Client: The target is a four-helix bundle copper-binding protein from Planctomycetota, possibly a single domain of it: MKMIKEMIESHPATSSFDTSELAECIMNCFSCAQICNTCADACLSEDNVKDMIQCIRFNHDCADICSATGKMMSRLSSPSDEMLRDQIKACITACEICGNECSSHSKMKHCAVCAQSCNECKKACEKILSSVTAGVR

The starting design is an 80-residue minibinder: SSDEEAELIREFLRSVFAHKQQDLRDAVASGMSEESVRALADRQIKLLRKVVSQFPDEENEEIGDAGFDAMEAVVDEAFS

Structure prediction before any mutation:
């Protein structure tokens, strides 16, 4: 977190986002992507993959979307606020869908951890999205 | 319907093999040795044989066989 804030503050391009909120969202996106990939891998290692098909698919999709979102947020020189807003909305949807699916499998600890990670990432993205929406009219 | 379920399983298996192929490509790109990448591929193939065996059907077995060949090809191609 501290180093992400330092990179944002030292960047030549000026961000319209609060530095702490942006740094938190970037960190949550990459952490959630890694946790979702790990959860999908763990699900493939369970004894009954048949019960885990949707969970694995959603974890892979959510990991991809969160990774892309973190990368886009990190590009402070990005010219398109519209593209970023739509990506953040997609990330919120992915985290909600994946989080709900993982929650239904919460007897497995890795699914419970993933559900929590998705919820935290969703909340961080919602906070940033409010800042973008409030600043643009 | 059982036709819709069968297609979802096929798409699932294809997606899993696509992700594992990409994991092998990423391992190569990260500079892992040929020995390490082949060991990783062997472990992943062993896991995926167990996964495919949970979906006994001729078409799913064919997807599995093609997937294992594709994973080996990624490694062979990278180190040829």
């Amino acid at each position: 977190m501290k180093m992400i804030k330092e990179m944002i503050e030292s960047h030549p391009a000026t961000s319209s986002f609060d530095t702490s909120e942006l740094a938190e969202c970037i960190m949550n996106c990459f952490s959630c992507a890694q946790i979702c990939n790990t959860c999908a891998d763990a699900c493939l290692s369970e004894d009954n993959v048949k019960d885990m098909i949707q969970c694995i698919r959603f974890n892979h999709d959510c990991a991809d979307i969160c990774s892309a979102t973190g990368k886009m947020m990190s590009r402070l020189s990005s010219p398109s606020d519209e593209m970023l807003r739509d990506q953040i909305k997609a990330c919120i949807t992915a985290c909600e869908i994946c989080g709900n699916e993982c929650s239904s499998h919460s007897k497995m600890k890795h699914c419970a951890v993933c559900a929590q990670s998705c919820n935290e990432c969703k909340k961080a993205c919602e906070k940033i999205l409010s800042s973008v929406t409030a600043g643009v009219r | 319907s059982s036709d819709e379920e069968a297609e979802l399983i096929r798409e699932f298996l294809r997606s899993v093999f696509a992700h594992k192929q990409q994991d092998l490509r990423d391992a190569v790109a990260s500079g892992m040795s040929e020995e390490s990448v082949r060991a990783l591929a062997d472990r992943q193939i062993k896991l995926l044989r167990k996964v495919v065996s949970q979906f006994p059907d001729e078409e799913n077995e064919e997807i599995g066989d093609a997937g294992f060949d594709a994973m080996e090809a990624v490694v062979d191609e990278a180190f040829s």

Where do they meet?

Consultant: On a mostly helical face of the target, where hydrophobic Leu44, Val49, Ile53 and Ile56 lie among polar residues such as Asp41, Asp47, Lys50, Arg57 and His60. The binder presents its first two helices and the loop after them. Every structure and binding verdict here comes from computation, not experiment.

Client: Would the binder replacements V16F/F55M tighten or loosen the grip?

Consultant: Loosen it greatly, by prediction. Binder Val16 in helix 1 rests on target Leu44, and loop residue Phe55 covers target Val49, Lys50 and Ile53. The variant has no reliable pose, so crowding at 16 or loss of the ring at 55 are only possibilities.

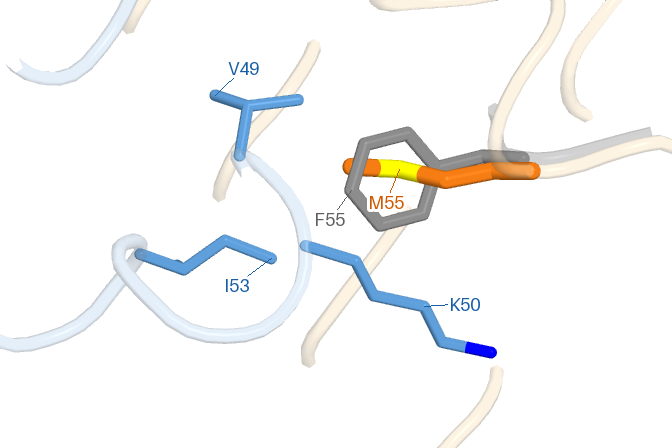
F55M beside target Val49, Lys50 and Ile53, with the old side chain gray, the new orange and the target's residues blue. Throughout, dashed lines are the polar contacts of just the one model drawn; some don't hold up in repeat predictions, and the text doesn't count them.

Client: Before I order K20P/K50L, does it hurt binding?

Consultant: Yes, predicted binding suffers badly, and no convincing complex emerges. The replacements remove salt bridges from binder Lys20 to target Asp41 and binder Lys50 to target Asp47. Proline may also disrupt helix 1.

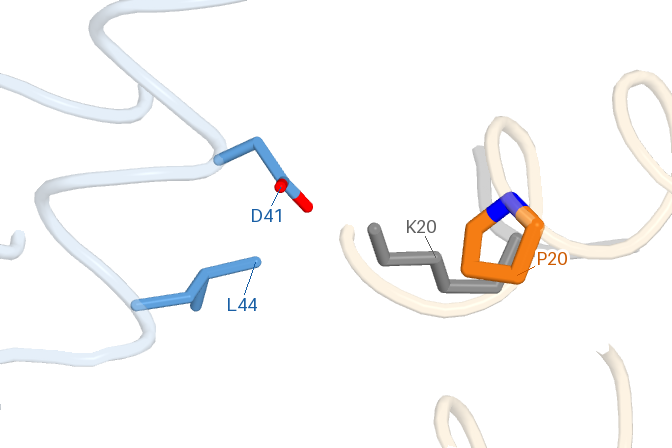
K20P with target Asp41 and Leu44.

Client: Is I9M/F55E worth pursuing?

Consultant: No, it is predicted to bind worse. Binder Met9 reaches target Ile53, which Ile9 only grazes. Glu55 forms a salt bridge with target Lys50 but gives up the ring's contacts with target Val49 and Ile53. The charge pair may not repay that lost hydrophobic cover.

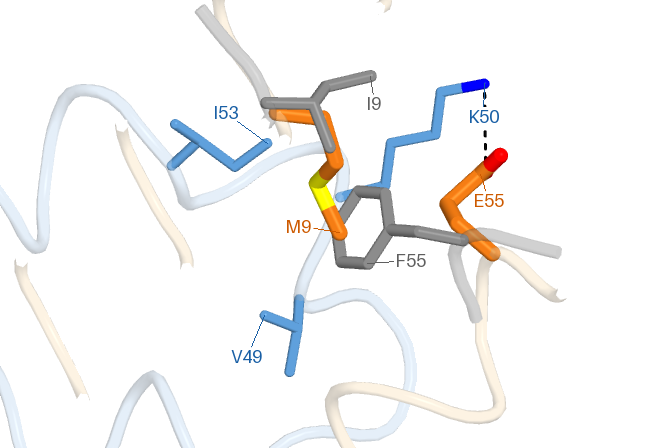
I9M/F55E with target Val49, Lys50 and Ile53.

Client: Would S15G/L47M tighten or loosen the grip?

Consultant: Neither, the prediction suggests. Binder Gly15 loses serine's contact with target Arg57, while Met47 in helix 2 lies against target Leu44 as leucine does. The starting design remains the running best.

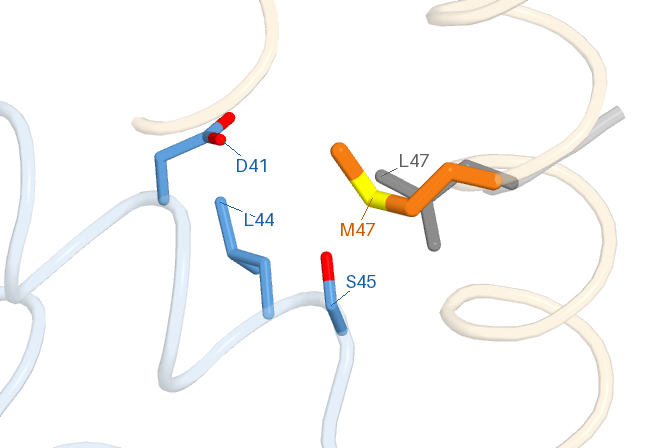
L47M with target Asp41, Leu44 and Ser45.

Client: Does S15D/L47M hurt binding?

Consultant: No, it actually helps in the model. Binder Asp15 keeps the contact with target Arg57, adding a salt bridge to it and a hydrogen bond to target His60. Met47 again meets target Leu44, and binder Gln54 gains a hydrogen bond to the target's Asp47 backbone. Only position 15 differs from the previous variant, which points to aspartate complementing the arginine. Both replacements carry forward into the new running best.

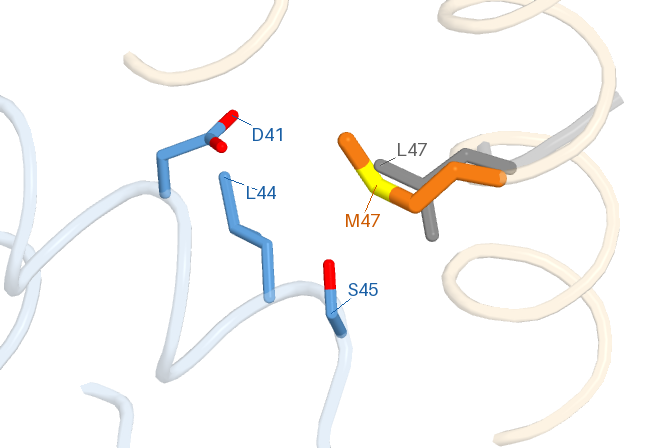
L47M, from S15D/L47M, with target Asp41, Leu44 and Ser45.

Client: Is L8Y/Q21P worth pursuing?

Consultant: Yes, it is predicted to bind better. Binder Leu8 has no lasting target contact, whereas the larger Tyr8 reaches target Ile53. Position 21, also in helix 1, stays off the target either way. Hydrogen bonds appear from binder His19 to target Asp64 and binder Asp23 to target Asn37, although Phe55 leaves target Val49 and Asp15 nears the like-charged target Asp61. The ring may extend the hydrophobic contact, or proline may adjust the helix; their shares are unknown. Both join the running best.

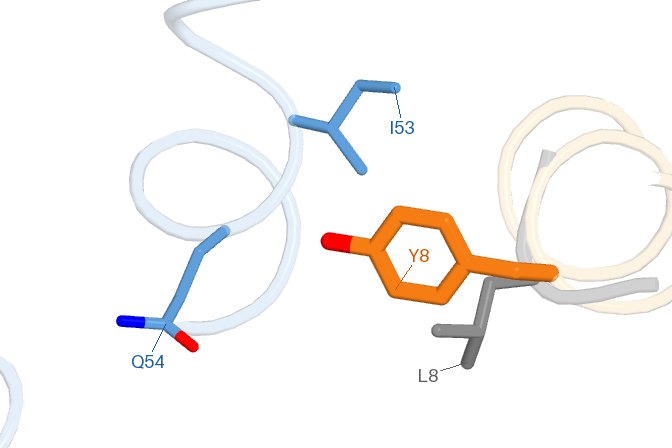
L8Y with target Ile53 and Gln54.

Client: Would E11W/D15H tighten or loosen the grip?

Consultant: Loosen it sharply, the model says. Binder Trp11 lies against target Arg57, which Glu11 only brushes. His15 still hydrogen-bonds to target His60, but the salt bridge to Arg57 goes, as do hydrogen bonds to target Asn37, Asp41 and Asp64. Removing two acids beside an arginine plausibly costs more than the ring adds.

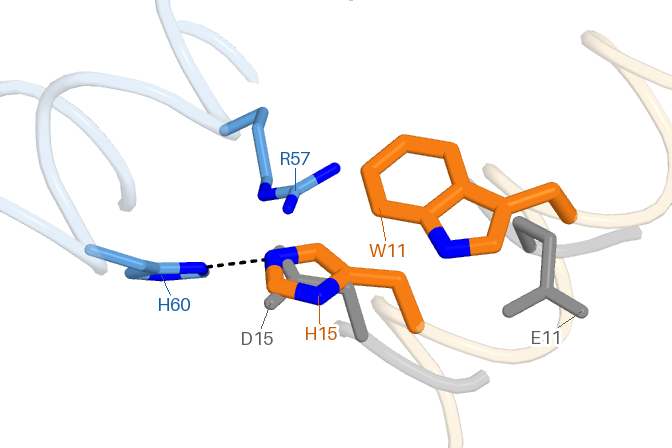
E11W/D15H with target Arg57 and His60.

Client: Before Q44R/M47L goes on the order sheet, does it hurt?

Consultant: Yes, computed binding falls steeply. In helix 2, binder Arg44 turns glutamine's hydrogen bond with target Asp41 into a salt bridge, but Leu47 makes only glancing contact with target Leu44 and Ser45. Binder Asp23 loses target Asn37 and approaches target Asp41, a like charge. Those shifts may outweigh the new bridge.

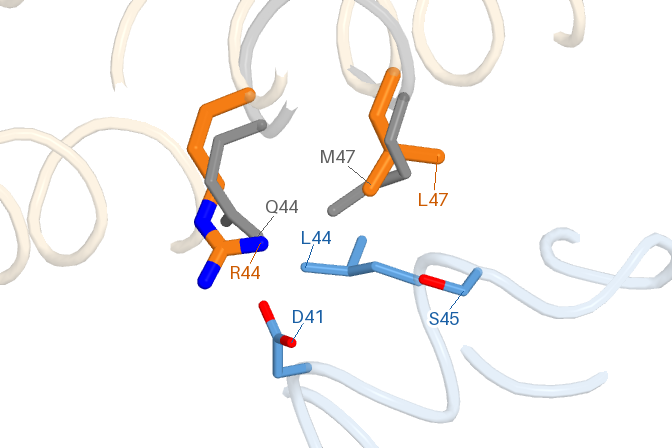
Q44R/M47L with target Asp41, Leu44 and Ser45.

Client: Is H19Y/F55D worth pursuing?

Consultant: No, expect far weaker binding, with no dependable pose. Binder His19 sits against target His60 and hydrogen-bonds to target Asp64, an arrangement the longer tyrosine may not reproduce. Asp55 also removes the ring lying on target Lys50 and Ile53.

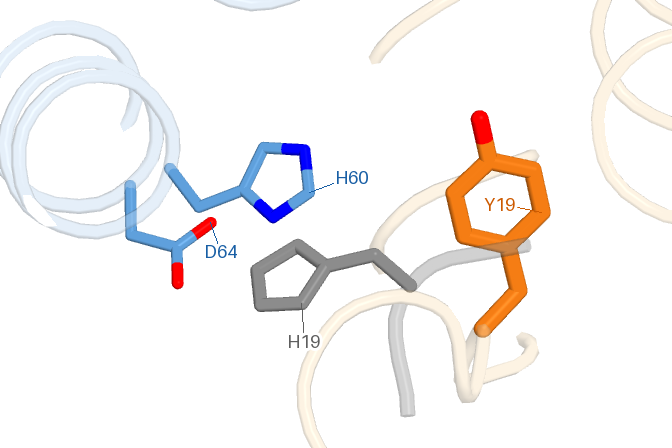
H19Y with target His60 and Asp64.

Client: Would F12M/M47H tighten or loosen the grip?

Consultant: Loosen it considerably; the prediction cannot place the binder with confidence. Binder Phe12 nestles among target Val49, Ile53, Ile56 and Arg57, a space flexible methionine may fill poorly. His47 also puts a polar ring where Met47 meets the hydrophobic target Leu44.

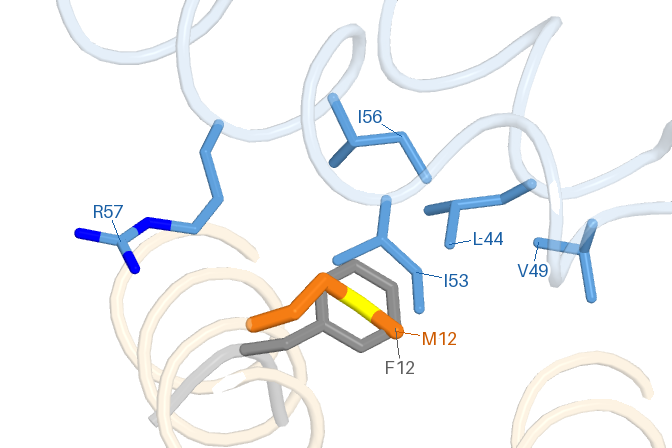
F12M with target Leu44, Val49, Ile53, Ile56 and Arg57.

Client: Does E11R/V51A hurt binding?

Consultant: Yes, predicted binding suffers. Binder Arg11, like glutamate, only skims target Arg57, but now shares its charge. In helix 2, Ala51 scarcely reaches target Leu44 and Val49, which valine contacts well. Thinner packing or repulsion could explain the loss, despite binder Lys50 regaining its salt bridge to target Asp47.

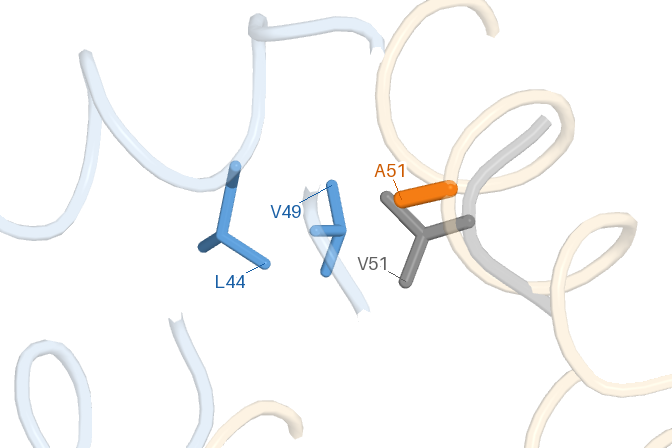
V51A with target Leu44 and Val49.

Client: Is D15E/M47K worth pursuing?

Consultant: No, it is modelled as binding far worse. Binder Glu15 keeps the salt bridge to target Arg57 and the hydrogen bond to target His60, but no longer packs against them. Lys47 still touches target Leu44 and pairs with target Asp41, while binder Lys20 loses that partner and His19 loses target His60 and Asp64. The longer acid or the competing lysine may displace helix 1.

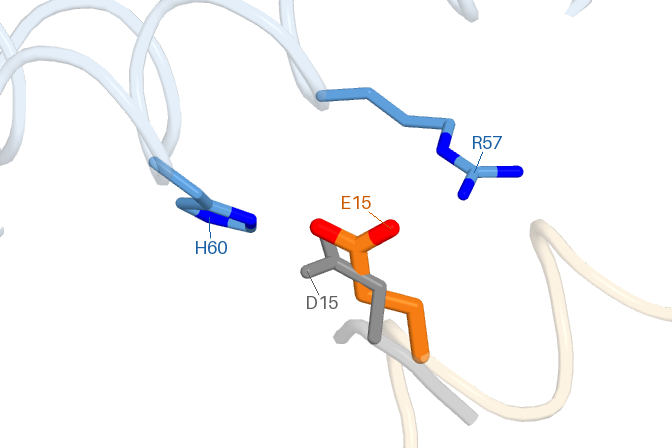
D15E with target Arg57 and His60.

Client: Would H19F/F55K tighten or loosen the grip?

Consultant: Loosen it markedly, by prediction, leaving no trustworthy pose. Binder Phe19 cannot make histidine's hydrogen bond to target Asp64, and Lys55 would swap a ring for a positive charge beside target Lys50. Either could be responsible.

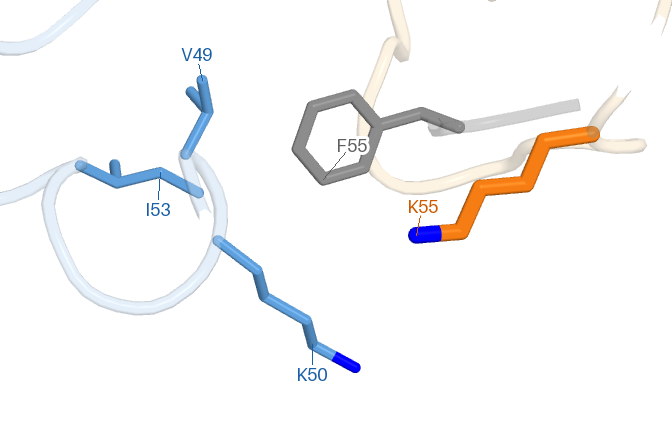
F55K, laid onto the earlier design's pose, with target Val49, Lys50 and Ile53.

Client: Before I order D15L/Q44A, does it hurt?

Consultant: Yes, heavily, in the model. Binder Leu15 touches target Arg57 but cannot pair with its charge or hydrogen-bond to target His60. Ala44 loses glutamine's bond to target Asp41, and the bonds to target Asn37 and Asp64 also vanish. Nonpolar side chains seem poor partners for these polar patches.

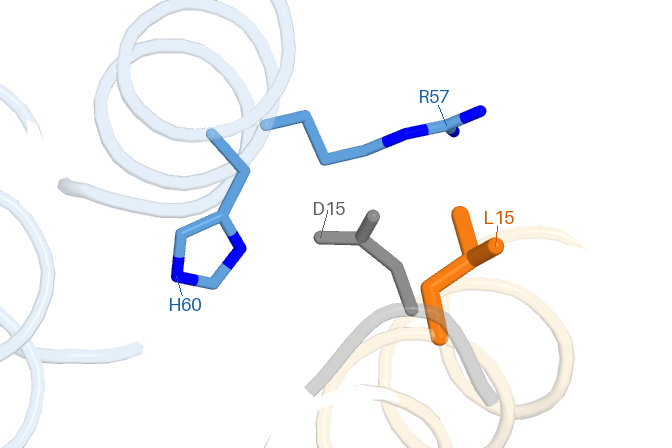
D15L with target Arg57 and His60.

Client: Is Y8R/Q44R worth pursuing?

Consultant: No, its predicted binding is much weaker. Binder Arg8 abandons tyrosine's contact with target Ile53 and only brushes target Gln54. Arg44 this time holds no stable contact, so the bond to target Asp41 is lost too. Neither arginine appears to replace what it removes.

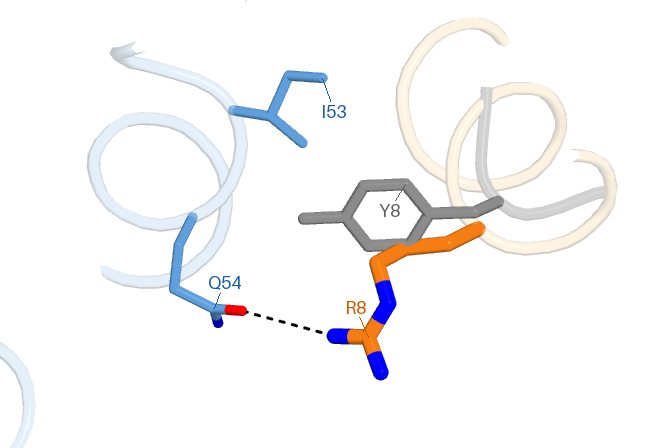
Y8R with target Ile53 and Gln54.

Client: Would E11Q/V16A tighten or loosen the grip?

Consultant: Loosen it greatly; no credible complex is predicted. Binder Gln11 removes a negative charge near target Arg57, and Ala16 shortens the side chain resting on target Leu44. With V16F also faring poorly, valine's size may matter, though neither replacement comes alone.

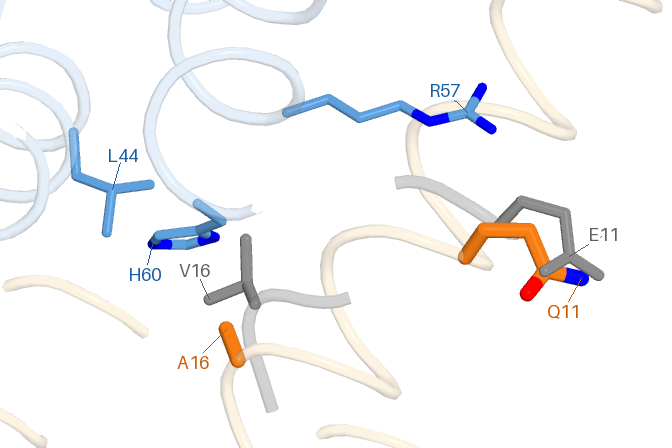
E11Q/V16A with target Leu44, Arg57 and His60.

Client: Does F12Y/K20E hurt binding?

Consultant: Yes, severely by prediction, and the pose becomes uncertain. Binder Tyr12 would bring a hydroxyl into phenylalanine's largely hydrophobic niche by target Val49, Ile53 and Ile56. Glu20 would turn the salt bridge with target Asp41 into a likely repulsion.

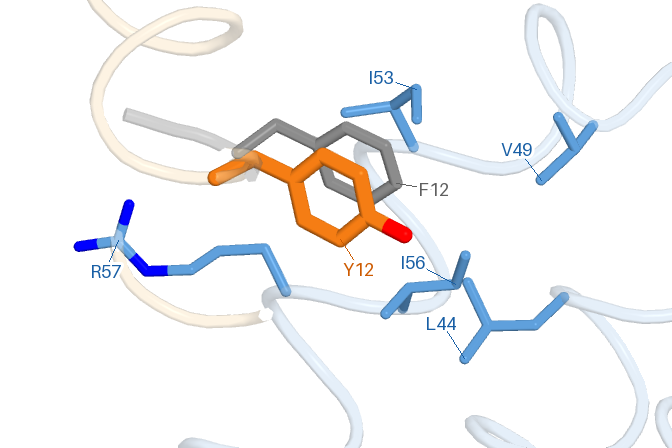
F12Y with target Leu44, Val49, Ile53, Ile56 and Arg57.

Client: Is D15S/F55E worth pursuing?

Consultant: No, it is expected to bind far worse, without a settled pose. Binder Ser15 gives up the charge that pairs with target Arg57, and Glu55 removes the ring from target Lys50 and Ile53. The two losses probably compound.

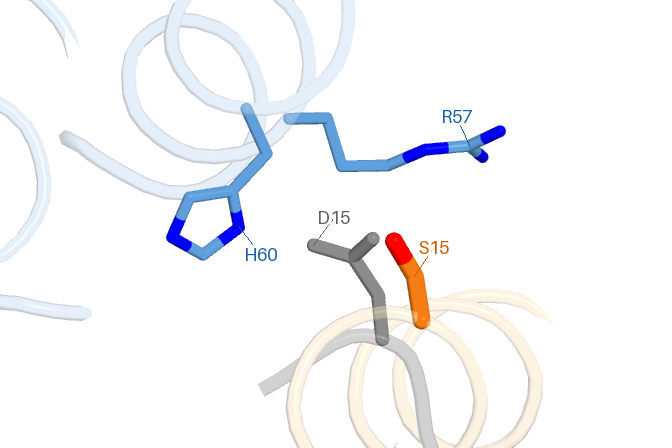
D15S with target Arg57 and His60.

Client: Which design comes out best overall?

Consultant: The one carrying L8Y/S15D/Q21P/L47M, predicted to bind far better than the start, with a confidently modelled interface: SSDEEAEYIREFLRDVFAHKPQDLRDAVASGMSEESVRALADRQIKMLRKVVSQFPDEENEEIGDAGFDAMEAVVDEAFS

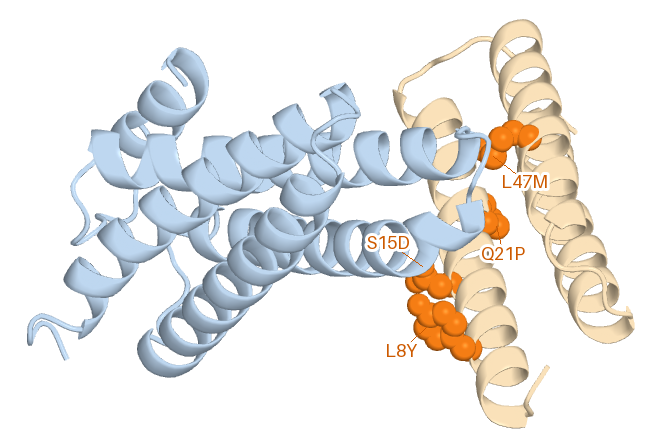
The whole final complex, target pale blue and binder pale orange, with side chains that differ from the start as orange spheres.

Client: So what does this target want from a binder?

Consultant: The predictions favor close hydrophobic packing with well-matched polar partners around it. On the binder, that means Phe12 among target Val49, Ile53 and Ile56, aromatic Tyr8 and Phe55 on target Ile53, and medium-sized nonpolar Val16, Met47 and Val51 on target Leu44.

The best-supported polar choice is a short acid, binder Asp15, facing target Arg57 and His60. The favored model also pairs binder His19 with target Asp64, binder Lys20 and Gln44 with target Asp41, binder Asp23 with target Asn37 and binder Glu5 with target Lys50, while binder Gln54 hydrogen-bonds to the target's loop backbone.

Because the replacements come in pairs, individual blame is tentative. Still, the predictions argue against resizing the valines, altering Phe12 or His19, removing the charge at 15 or 20, and trading hydrophobic contacts for charges, even when a new salt bridge forms.